# Fitting a minibinder to arsenate reductase

A cysteine flanked by threonines, just where a loop turns into a helix, marks this site on arsenate reductase from an Ignavibacteriales bacterium. Near it lie a cluster of arginines and lysines and a patch of nonpolar side chains. Our binder is 69 residues long and meets this surface with two helices. Nothing here was tested at the bench: the structures and all effects on binding come from computation.

Target sequence: MKSLNKIKVYEKPTCTTCRKIAKAFSELGVDFEKINYYIDPFTKSKLKSLLIKMKMKPSELLRKNDEAFKKLKSQIEKLNENEILDLMIKNPDLVQRPIVEKGDKAILARPPERIKEII

Starting binder: QQQQQSKATEEELKAAFKMLDQVMDQEDQMEEQQDQQEQGGSKGKKKELLKKADAAFEIIIKALKPLIN

In silico complex, binder last:
């Protein structure tokens, strides 16, 4: 009887290491789906759901090495968590990747050894 | 025998994940350069980065496959 635990990998199209992680899941026999959140943008409810599963605040999911973050840093410092979440919806470059979701669990694969927690 | 194989696999796996972490960080830096350079300036560096990622993933897959099944 096959497991119905389909893994979802949220990635950016130009992230080739993200694609390699997904390919590794295939070789491990993991049933998975890739989700390009630049084409299918996060809704607020979806990103909030993922953050709850990852046990992370919006501020902890910010991609601080990104040029968009650097340009917005002073603005972000004045925002509460809900406002940061709204900003991430409008600015997908601010979202760290890849995110791996399996049922009621999700992890940010940074550092990448965190994939052990979910597969 | 089982303990010895598990220990060696654990150390190899830790090193492979560390390499992958470095590769992912380097890709993030290249992505910023890509946004500034729209024409193929980073393709050679990306190819070398992907080779490092492939090597790390082979170790990771080998170590994890028995644990999943």
């Amino acid at each position: 009887m096959k497991s119905l635990n389909k893994i979802k990998v949220y990635e950016k199209p130009t992230c080739t290491t993200c694609r390699k992680i997904a390919k590794a899941f295939s070789e491990l026999g993991v049933d998975f789906e890739k989700i390009n959140y630049y084409i299918d943008p996060f809704t607020k409810s979806k990103l909030k759901s993922l953050l709850i599963k990852m046990k992370m605040k919006p501020s902890e999911l910010l991609r601080k090495n990104d040029e968009a973050f650097k340009k917005l840093k002073s603005q972000i410092e004045k925002l509460n968590e809900n406002e940061i979440l709204d900003l991430m919806i409008k600015n997908p470059d601010l979202v760290q990747r890849p995110i791996v979701e399996k049922g009621d669990k999700a992890i940010l694969a940074r550092p990448p050894e965190r994939i052990k927690e979910i597969i | 025998q089982q303990q010895q194989q598990s220990k060696a696999t654990e150390e190899e796996l830790k090193a492979a994940f560390k390499m992958l972490d470095q590769v992912m960080d380097q890709e993030d830096q290249m992505e910023e350069q890509q946004d500034q350079q729209e024409q193929g300036g980073s393709k050679g560096k990306k190819k070398e980065l992907l080779k490092k990622a492939d090597a790390a993933f082979e170790i990771i897959i080998k170590a994890l496959k028995p644990l999943i099944n």

At the outset, the binder's first helix lays F17, L20 and M24 against target P112 and points acidic side chains at the basic cluster. Its second helix runs along target K20, A24 and L28. A script chooses the changes, always in the binder, and each step is compared with the running best.

## 1. Positions 53 and 65

What do A53T and K65R do to the second helix? Binder A53 grazes target T17, while binder K65 rests on target L28 and hydrogen-bonds to the backbone of target E27.

Predicted affinity decreases, and the starting design remains the running best. The model cannot place this variant reliably, so there are no contacts to explain the loss.

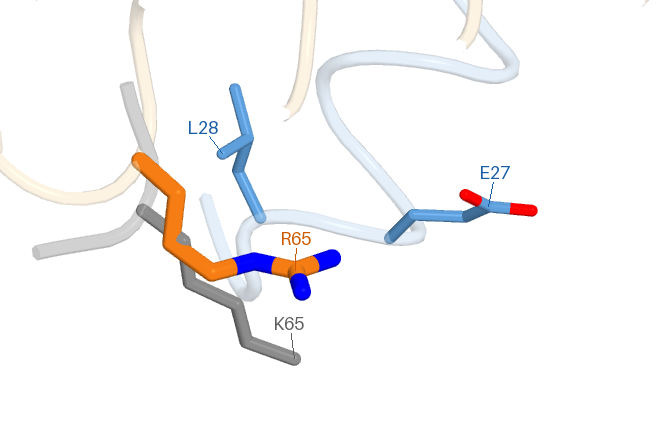
K65R beside target E27 and L28, with the old side chain gray, the new one orange and the target's residues blue. These views use one predicted model apiece and draw its polar contacts as dashes; only those that persist from model to model count as bonds in the text.

## 2. Positions 24 and 32

How does the binder take M24I and E32D? Its M24 lies among target T17, I21, R110 and P112, and its E32 sits close to the like charges of target D66 and E67.

The predicted loss is large, and both changes are dropped. No dependable bound structure emerges. Branched isoleucine may fit poorly where flexible methionine reaches in, though this step cannot separate the pair.

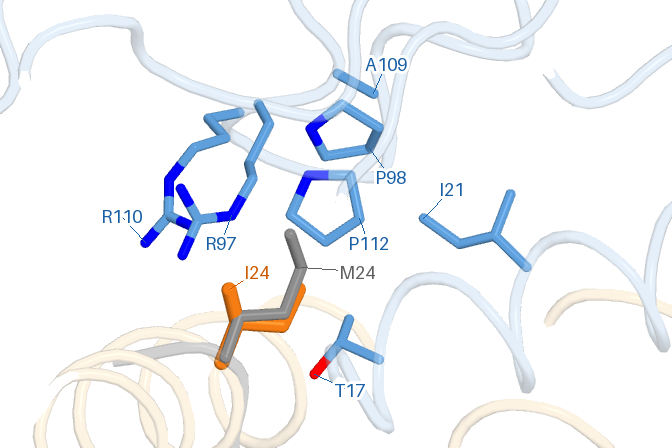
M24I among target T17, I21, R110 and P112.

## 3. Positions 17, 20 and 27

What follows from F17Y, L20N and E27L? Binder F17 touches target P112, E113, I115 and K116, and binder L20 also covers P112. Binder E27 touches target C15 and hydrogen-bonds to T16 and T17.

Predicted affinity is much lower, so none is kept. The binder's placement is uncertain, but adding polar groups over the proline is one plausible cost.

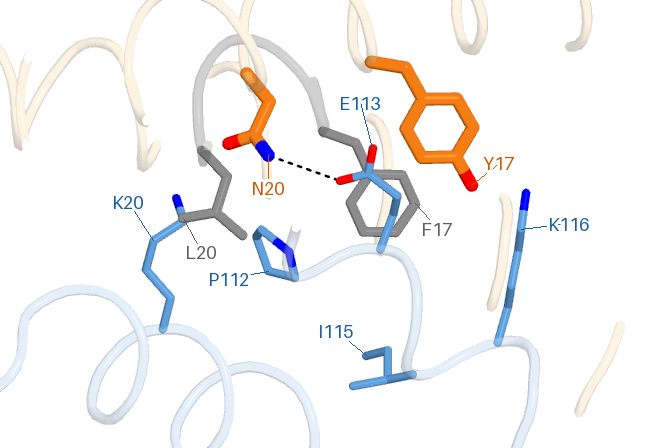
F17Y and L20N near target P112, E113, I115 and K116.

## 4. Positions 24, 43 and 53

Now consider M24E, K43G and A53L: what would you expect? Binder M24 nestles between target T17 and P112, binder K43 has no lasting contact, and binder A53 only brushes T17.

This variant comes out far behind in the prediction and is discarded. Without a trustworthy structure, we can only suspect that a charge at 24 is costly to bury.

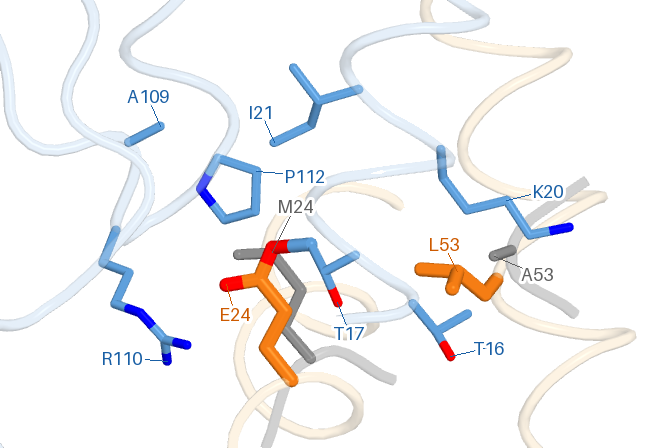
M24E and A53L with target T17, K20, I21 and P112.

## 5. Positions 22, 32 and 68

What about Q22K, E32D and I68M? Binder Q22 makes no steady contact, E32 faces target D66 and E67, and I68 leans on target L28 and I119.

Predicted affinity increases, and this becomes the running best. Binder D32 forms a salt bridge with target R63 and leaves E67, though it remains near D66. M68 keeps the same partners, and K22 has none. The bridge may explain the gain. Since E32D also appeared in step 2, suspicion there shifts toward M24I.

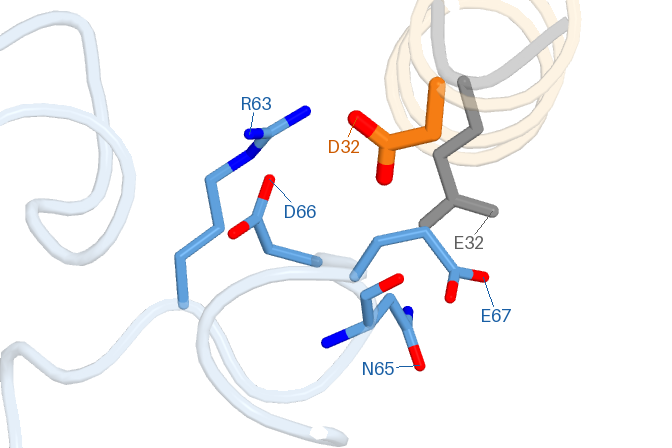
E32D beside target R63, D66 and E67.

## 6. Positions 27 and 50

What happens when E27M and L50S swap polar and nonpolar character? Binder E27 hydrogen-bonds to target T16 and T17, and binder L50 lies against target T16 and K20.

The pair is predicted to be advantageous and is carried forward. Binder M27 rests on the threonines, and S50 hydrogen-bonds to target K20. Binder E31 gains a hydrogen bond to T16 while losing its salt bridge to target R97. Perhaps methionine covers the threonines without the cost of shielding a charge from water.

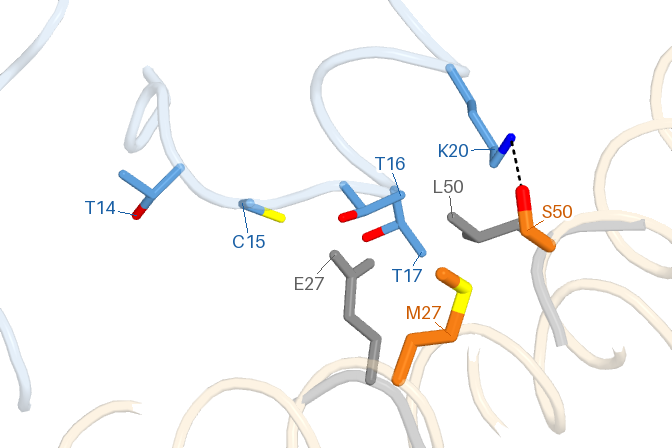
E27M and L50S around target T16, T17 and K20.

## 7. Positions 44 and 46

Do G44A and K46H matter? Binder G44 has no regular partner on the target, and binder K46 scarcely reaches target T16.

The result is a predicted gain, and both join the running best. Binder H46 now lies against T16, while binder M27 loses touch with target T17. A44 makes no contact, but alanine generally steadies a helix better than glycine, so either change could contribute.

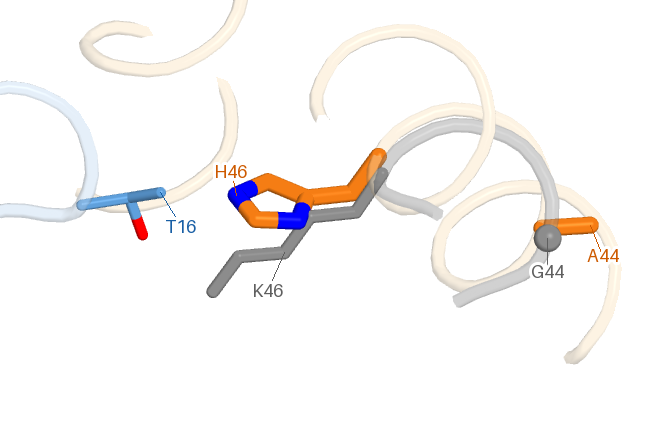
K46H and G44A, shown with target T16.

## 8. Positions 57 and 61

How do F57M and I61N fare? Binder F57 covers target K20, I21 and A24, and binder I61 continues over target A24, E27 and L28.

Predicted affinity decreases sharply, and we keep the old residues. M57 loses K20, while N61 retains A24 and L28 and hydrogen-bonds to target E27. That bond seems a poor exchange for an aromatic ring and a branched hydrocarbon on a largely nonpolar face.

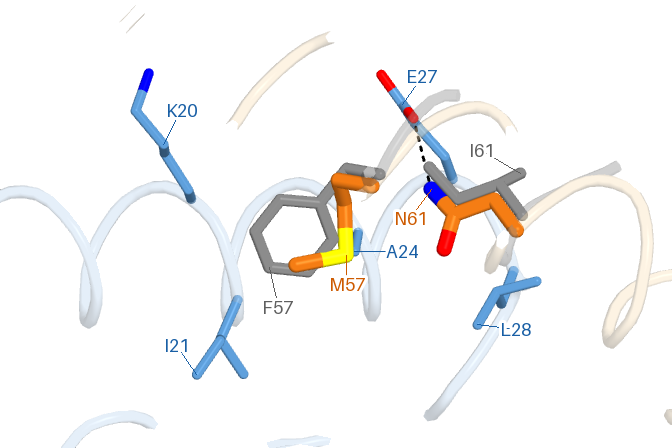
I61N and F57M along target K20, I21, A24, E27 and L28.

## 9. Positions 20 and 61

What comes of the smaller side chains in L20A and I61S? Binder L20 sits on target P112, and binder I61 on target A24, E27 and L28.

Predicted affinity is lower, so the running best stands. Binder A20 hardly reaches P112. S61 hydrogen-bonds to target E27 and still touches L28, but both it and binder F57 lose A24. Thinner nonpolar cover is the likely cause.

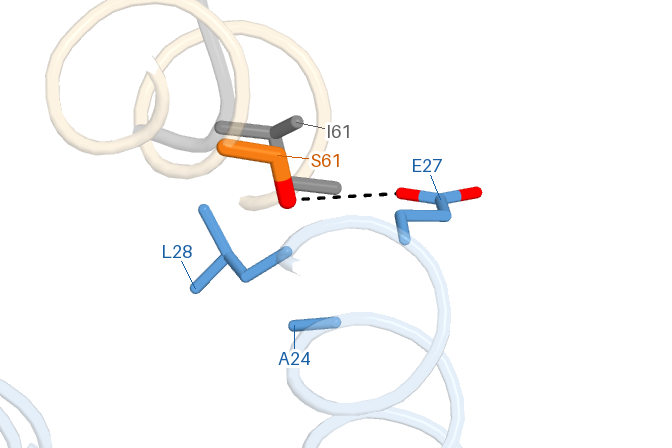
I61S beside target A24, E27 and L28.

## 10. Positions 57 and 68

Where do F57E and M68F leave us? Binder F57 spans target K20, I21 and A24, while binder M68 meets target L28 and I119.

They are predicted to be severely damaging and are set aside. F68 adds contact with target V30, but E57 touches only K20. Uncovering I21 and A24 probably outweighs anything gained at the helix end.

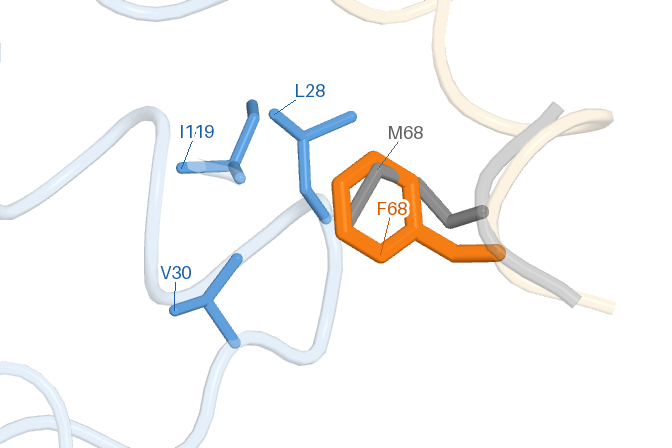
M68F with target L28, V30 and I119.

## 11. Positions 27 and 32

What is the effect of shifting charge with M27K and D32N? Binder M27 touches target T16, and binder D32 pairs with target R63 near D66.

A large predicted loss rules them out. The model settles on no clear arrangement. Both changes make the binder more positive, which may be unwelcome opposite the basic cluster.

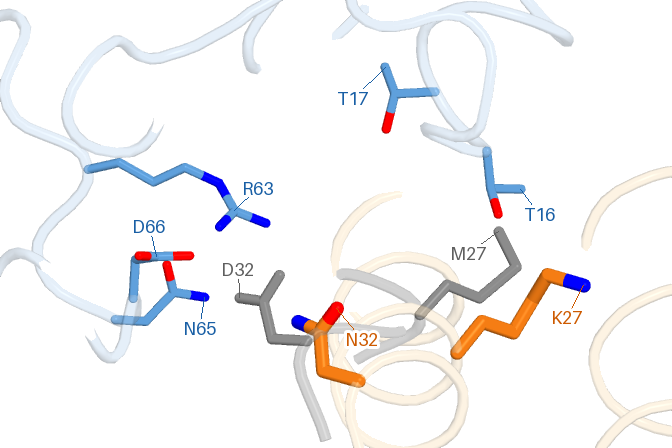
D32N and M27K with target T16, T17, R63 and D66.

## 12. Positions 24 and 61

And M24N with I61K? Binder M24 contacts target T17, R110 and P112, and binder I61 contacts target A24, E27 and L28.

Predicted affinity is far lower, and neither change survives. The bound geometry is unresolved, but each helix presumably loses a nonpolar anchor. Isoleucine, glutamate and asparagine at 24 have all accompanied large predicted losses, although never alone.

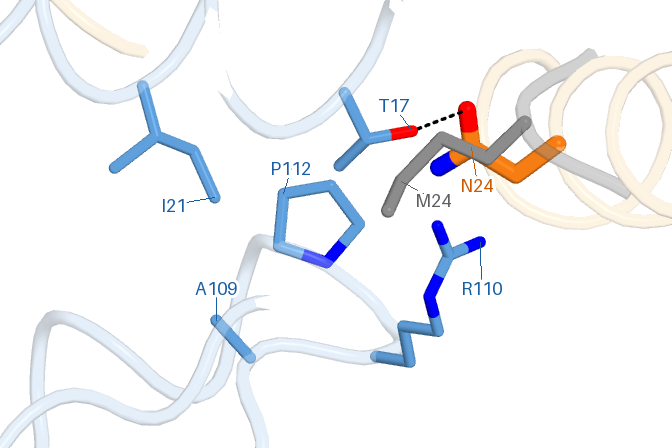
M24N among target T17, I21, R110 and P112.

## 13. Positions 35 and 53

What do the longer side chains of D35E and A53M bring? Binder D35 has no steady partner, and binder A53 now touches target K20.

This design comes out ahead in the prediction and becomes the running best. E35 forms a salt bridge with target K12, and M53 reaches both T17 and K20. Binder D28 gains bonds to target T17 and R63, binder H46 now hydrogen-bonds to T16, and binder F17 loses target I115. Extra reach plausibly helps at both positions. Threonine and leucine at 53 appeared in predicted losses, but with other changes, so we cannot say size alone suffices.

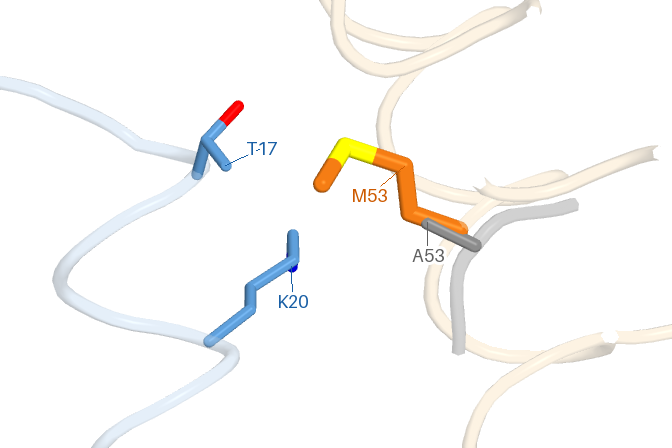
A53M beside target T17 and K20.

## 14. Positions 21 and 61

How does trimming with D21S and I61V turn out? Binder D21 touches target P111 and P112, and binder I61 lies over target A24, E27 and L28.

The pair is predicted to be tolerated, with no clear gain, and is not adopted. S21 keeps P112, and V61 keeps A24 and L28. Unlike the polar replacements at 61, valine probably preserves the nonpolar cover that matters.

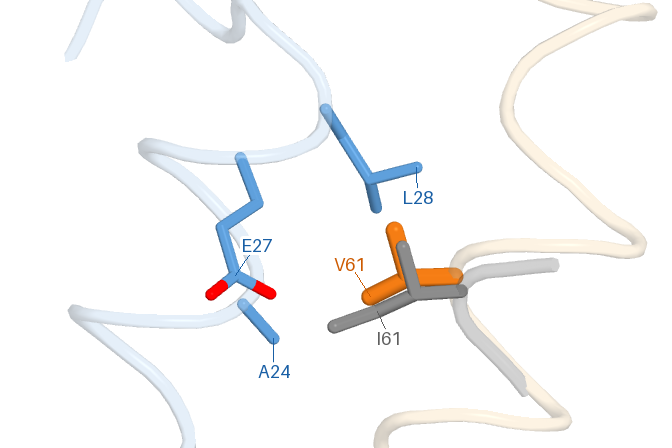
I61V against target A24, E27 and L28.

## 15. Positions 31 and 57

What should we expect of E31K and F57Y? Binder E31 hydrogen-bonds to target T16, including its backbone, and binder F57 lies on target K20, I21 and A24.

Predicted affinity decreases steeply, leaving the running best in place. No convincing complex is found. Lysine cannot accept hydrogen bonds at the start of the target helix as glutamate can, and tyrosine's hydroxyl may suit the nonpolar patch poorly; either could be responsible.

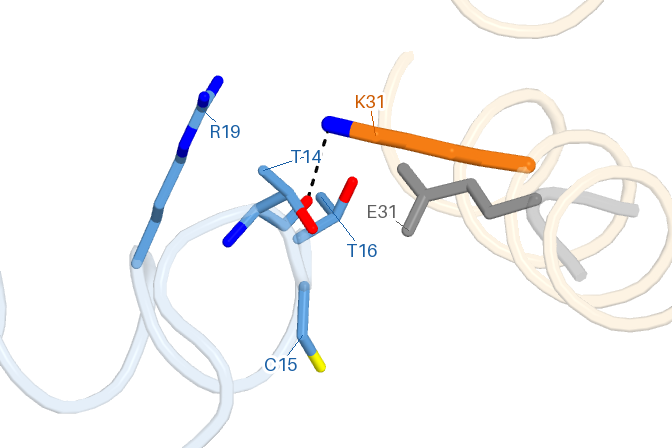
E31K near target T14, C15, T16 and R19.

## 16. Positions 7, 21 and 61

Does adding K7A to D21S and I61V alter the answer? Binder K7 has no persistent contact, D21 meets target P111 and P112, and I61 meets target A24, E27 and L28.

Predicted affinity is again about the same, and nothing is carried forward. A7 makes no contact, S21 keeps P112, and V61 this time also touches target E27. Set beside step 14, this suggests that K7 matters little.

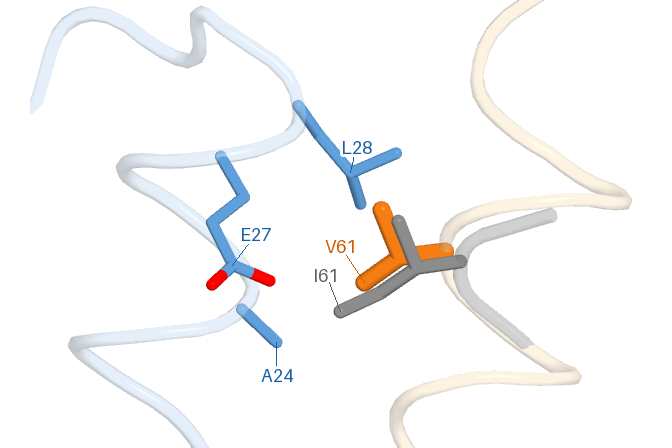
I61V with target A24, E27 and L28.

## 17. Positions 17, 21 and 35

What results from F17K, D21Y and E35S? Binder F17 lies against target P112, E113 and K116, D21 touches target P111 and P112, and E35 pairs with target K12.

The trio falls far behind in the prediction and is rejected. Binder K17 touches only E113, while Y21 and S35 hold no steady contact. The second helix picks up contacts around target P112, suggesting that the binder shifts. Losing the ring on the proline and the salt bridge probably both count.

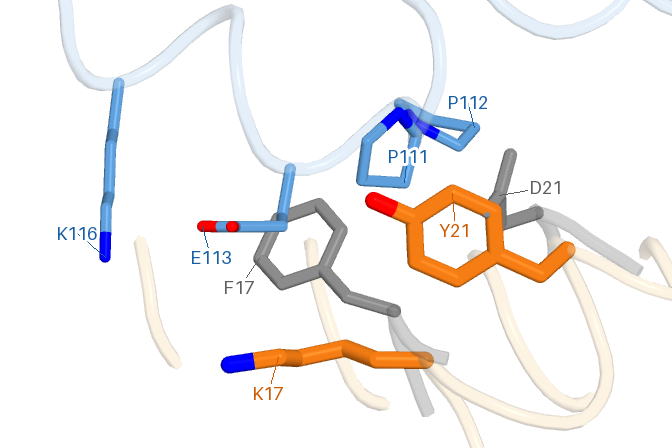
F17K and D21Y near target P111, P112, E113 and K116.

## 18. Positions 31 and 68

How do E31N and M68V compare with what we have? Binder E31 hydrogen-bonds to target T16, and binder M68 rests on target I119.

They bring a predicted loss and are not kept. N31 has no lasting contact, V68 touches target L28 instead of I119, and binder D28 loses its hydrogen bond to target T17. Asparagine may be too short, or lack the charge, to hold T16.

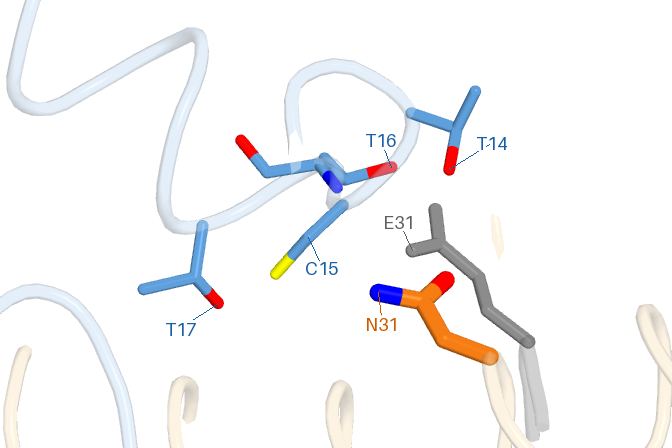
E31N beside target T14, C15, T16 and T17.

## 19. Positions 25, 29 and 39

What do D25P, Q29E and Q39T do? Binder D25 forms a salt bridge with target R110, while binder Q29 and the loop residue Q39 have no steady partners.

Predicted affinity is essentially unchanged, so the running best stays. None of the new residues holds a contact, and the bridge from position 25 is gone. Proline usually disrupts a helix, and the contacts do not explain this tolerance.

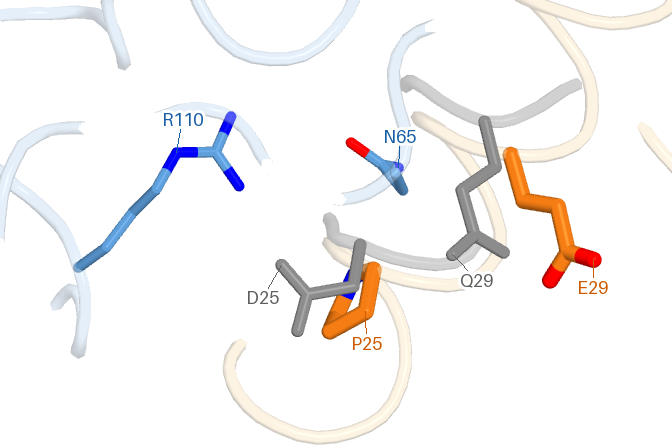
D25P and Q29E with target N65 and R110.

## The resulting design

The overall best is the design from step 13, with much higher predicted affinity than the start and a confidently modelled interface. It carries Q22K, E27M, E32D, D35E, G44A, K46H, L50S, A53M and I68M.

Final binder: QQQQQSKATEEELKAAFKMLDKVMDQMDQMEDQQEQQEQGGSKAKHKELSKKMDAAFEIIIKALKPLMN

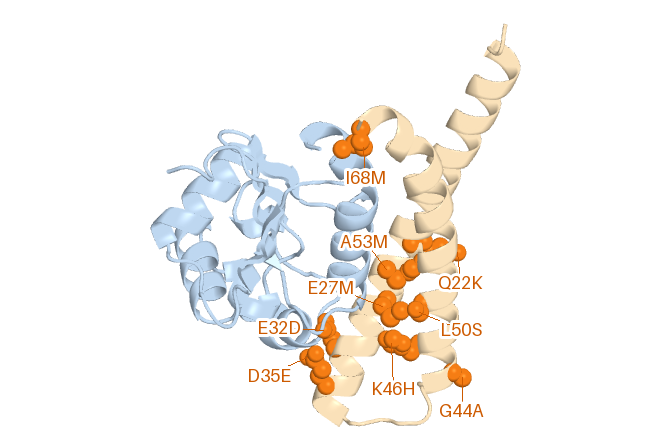
The whole final complex, with the target pale blue, the binder pale orange and side chains that differ from the start as orange spheres.

## What does this target want?

The predictions favor nonpolar cover on both helices: binder F17, L20 and M24 around target P112, F57 on target I21 and A24, and isoleucine or valine at 61 over target A24 and L28. Methionines at binder 27 and 53 suit target T16 and T17.

Toward the basic cluster they favor acids, with binder D28 and D32 meeting target R63, D28 also meeting R110, and E35 reaching K12. Binder E31 and H46 hydrogen-bond to target T16, while binder S50 and D54 engage target K20. Binder positions 7, 21, 25, 29 and 39 look more forgiving.

Because changes came in groups, individual credit remains an inference. Still, the predictions argue against replacing binder M24 or F57, putting polar side chains at 17, 20 or 61, introducing lysine at 27 or 31, and giving up the acids at 31, 32 and 35.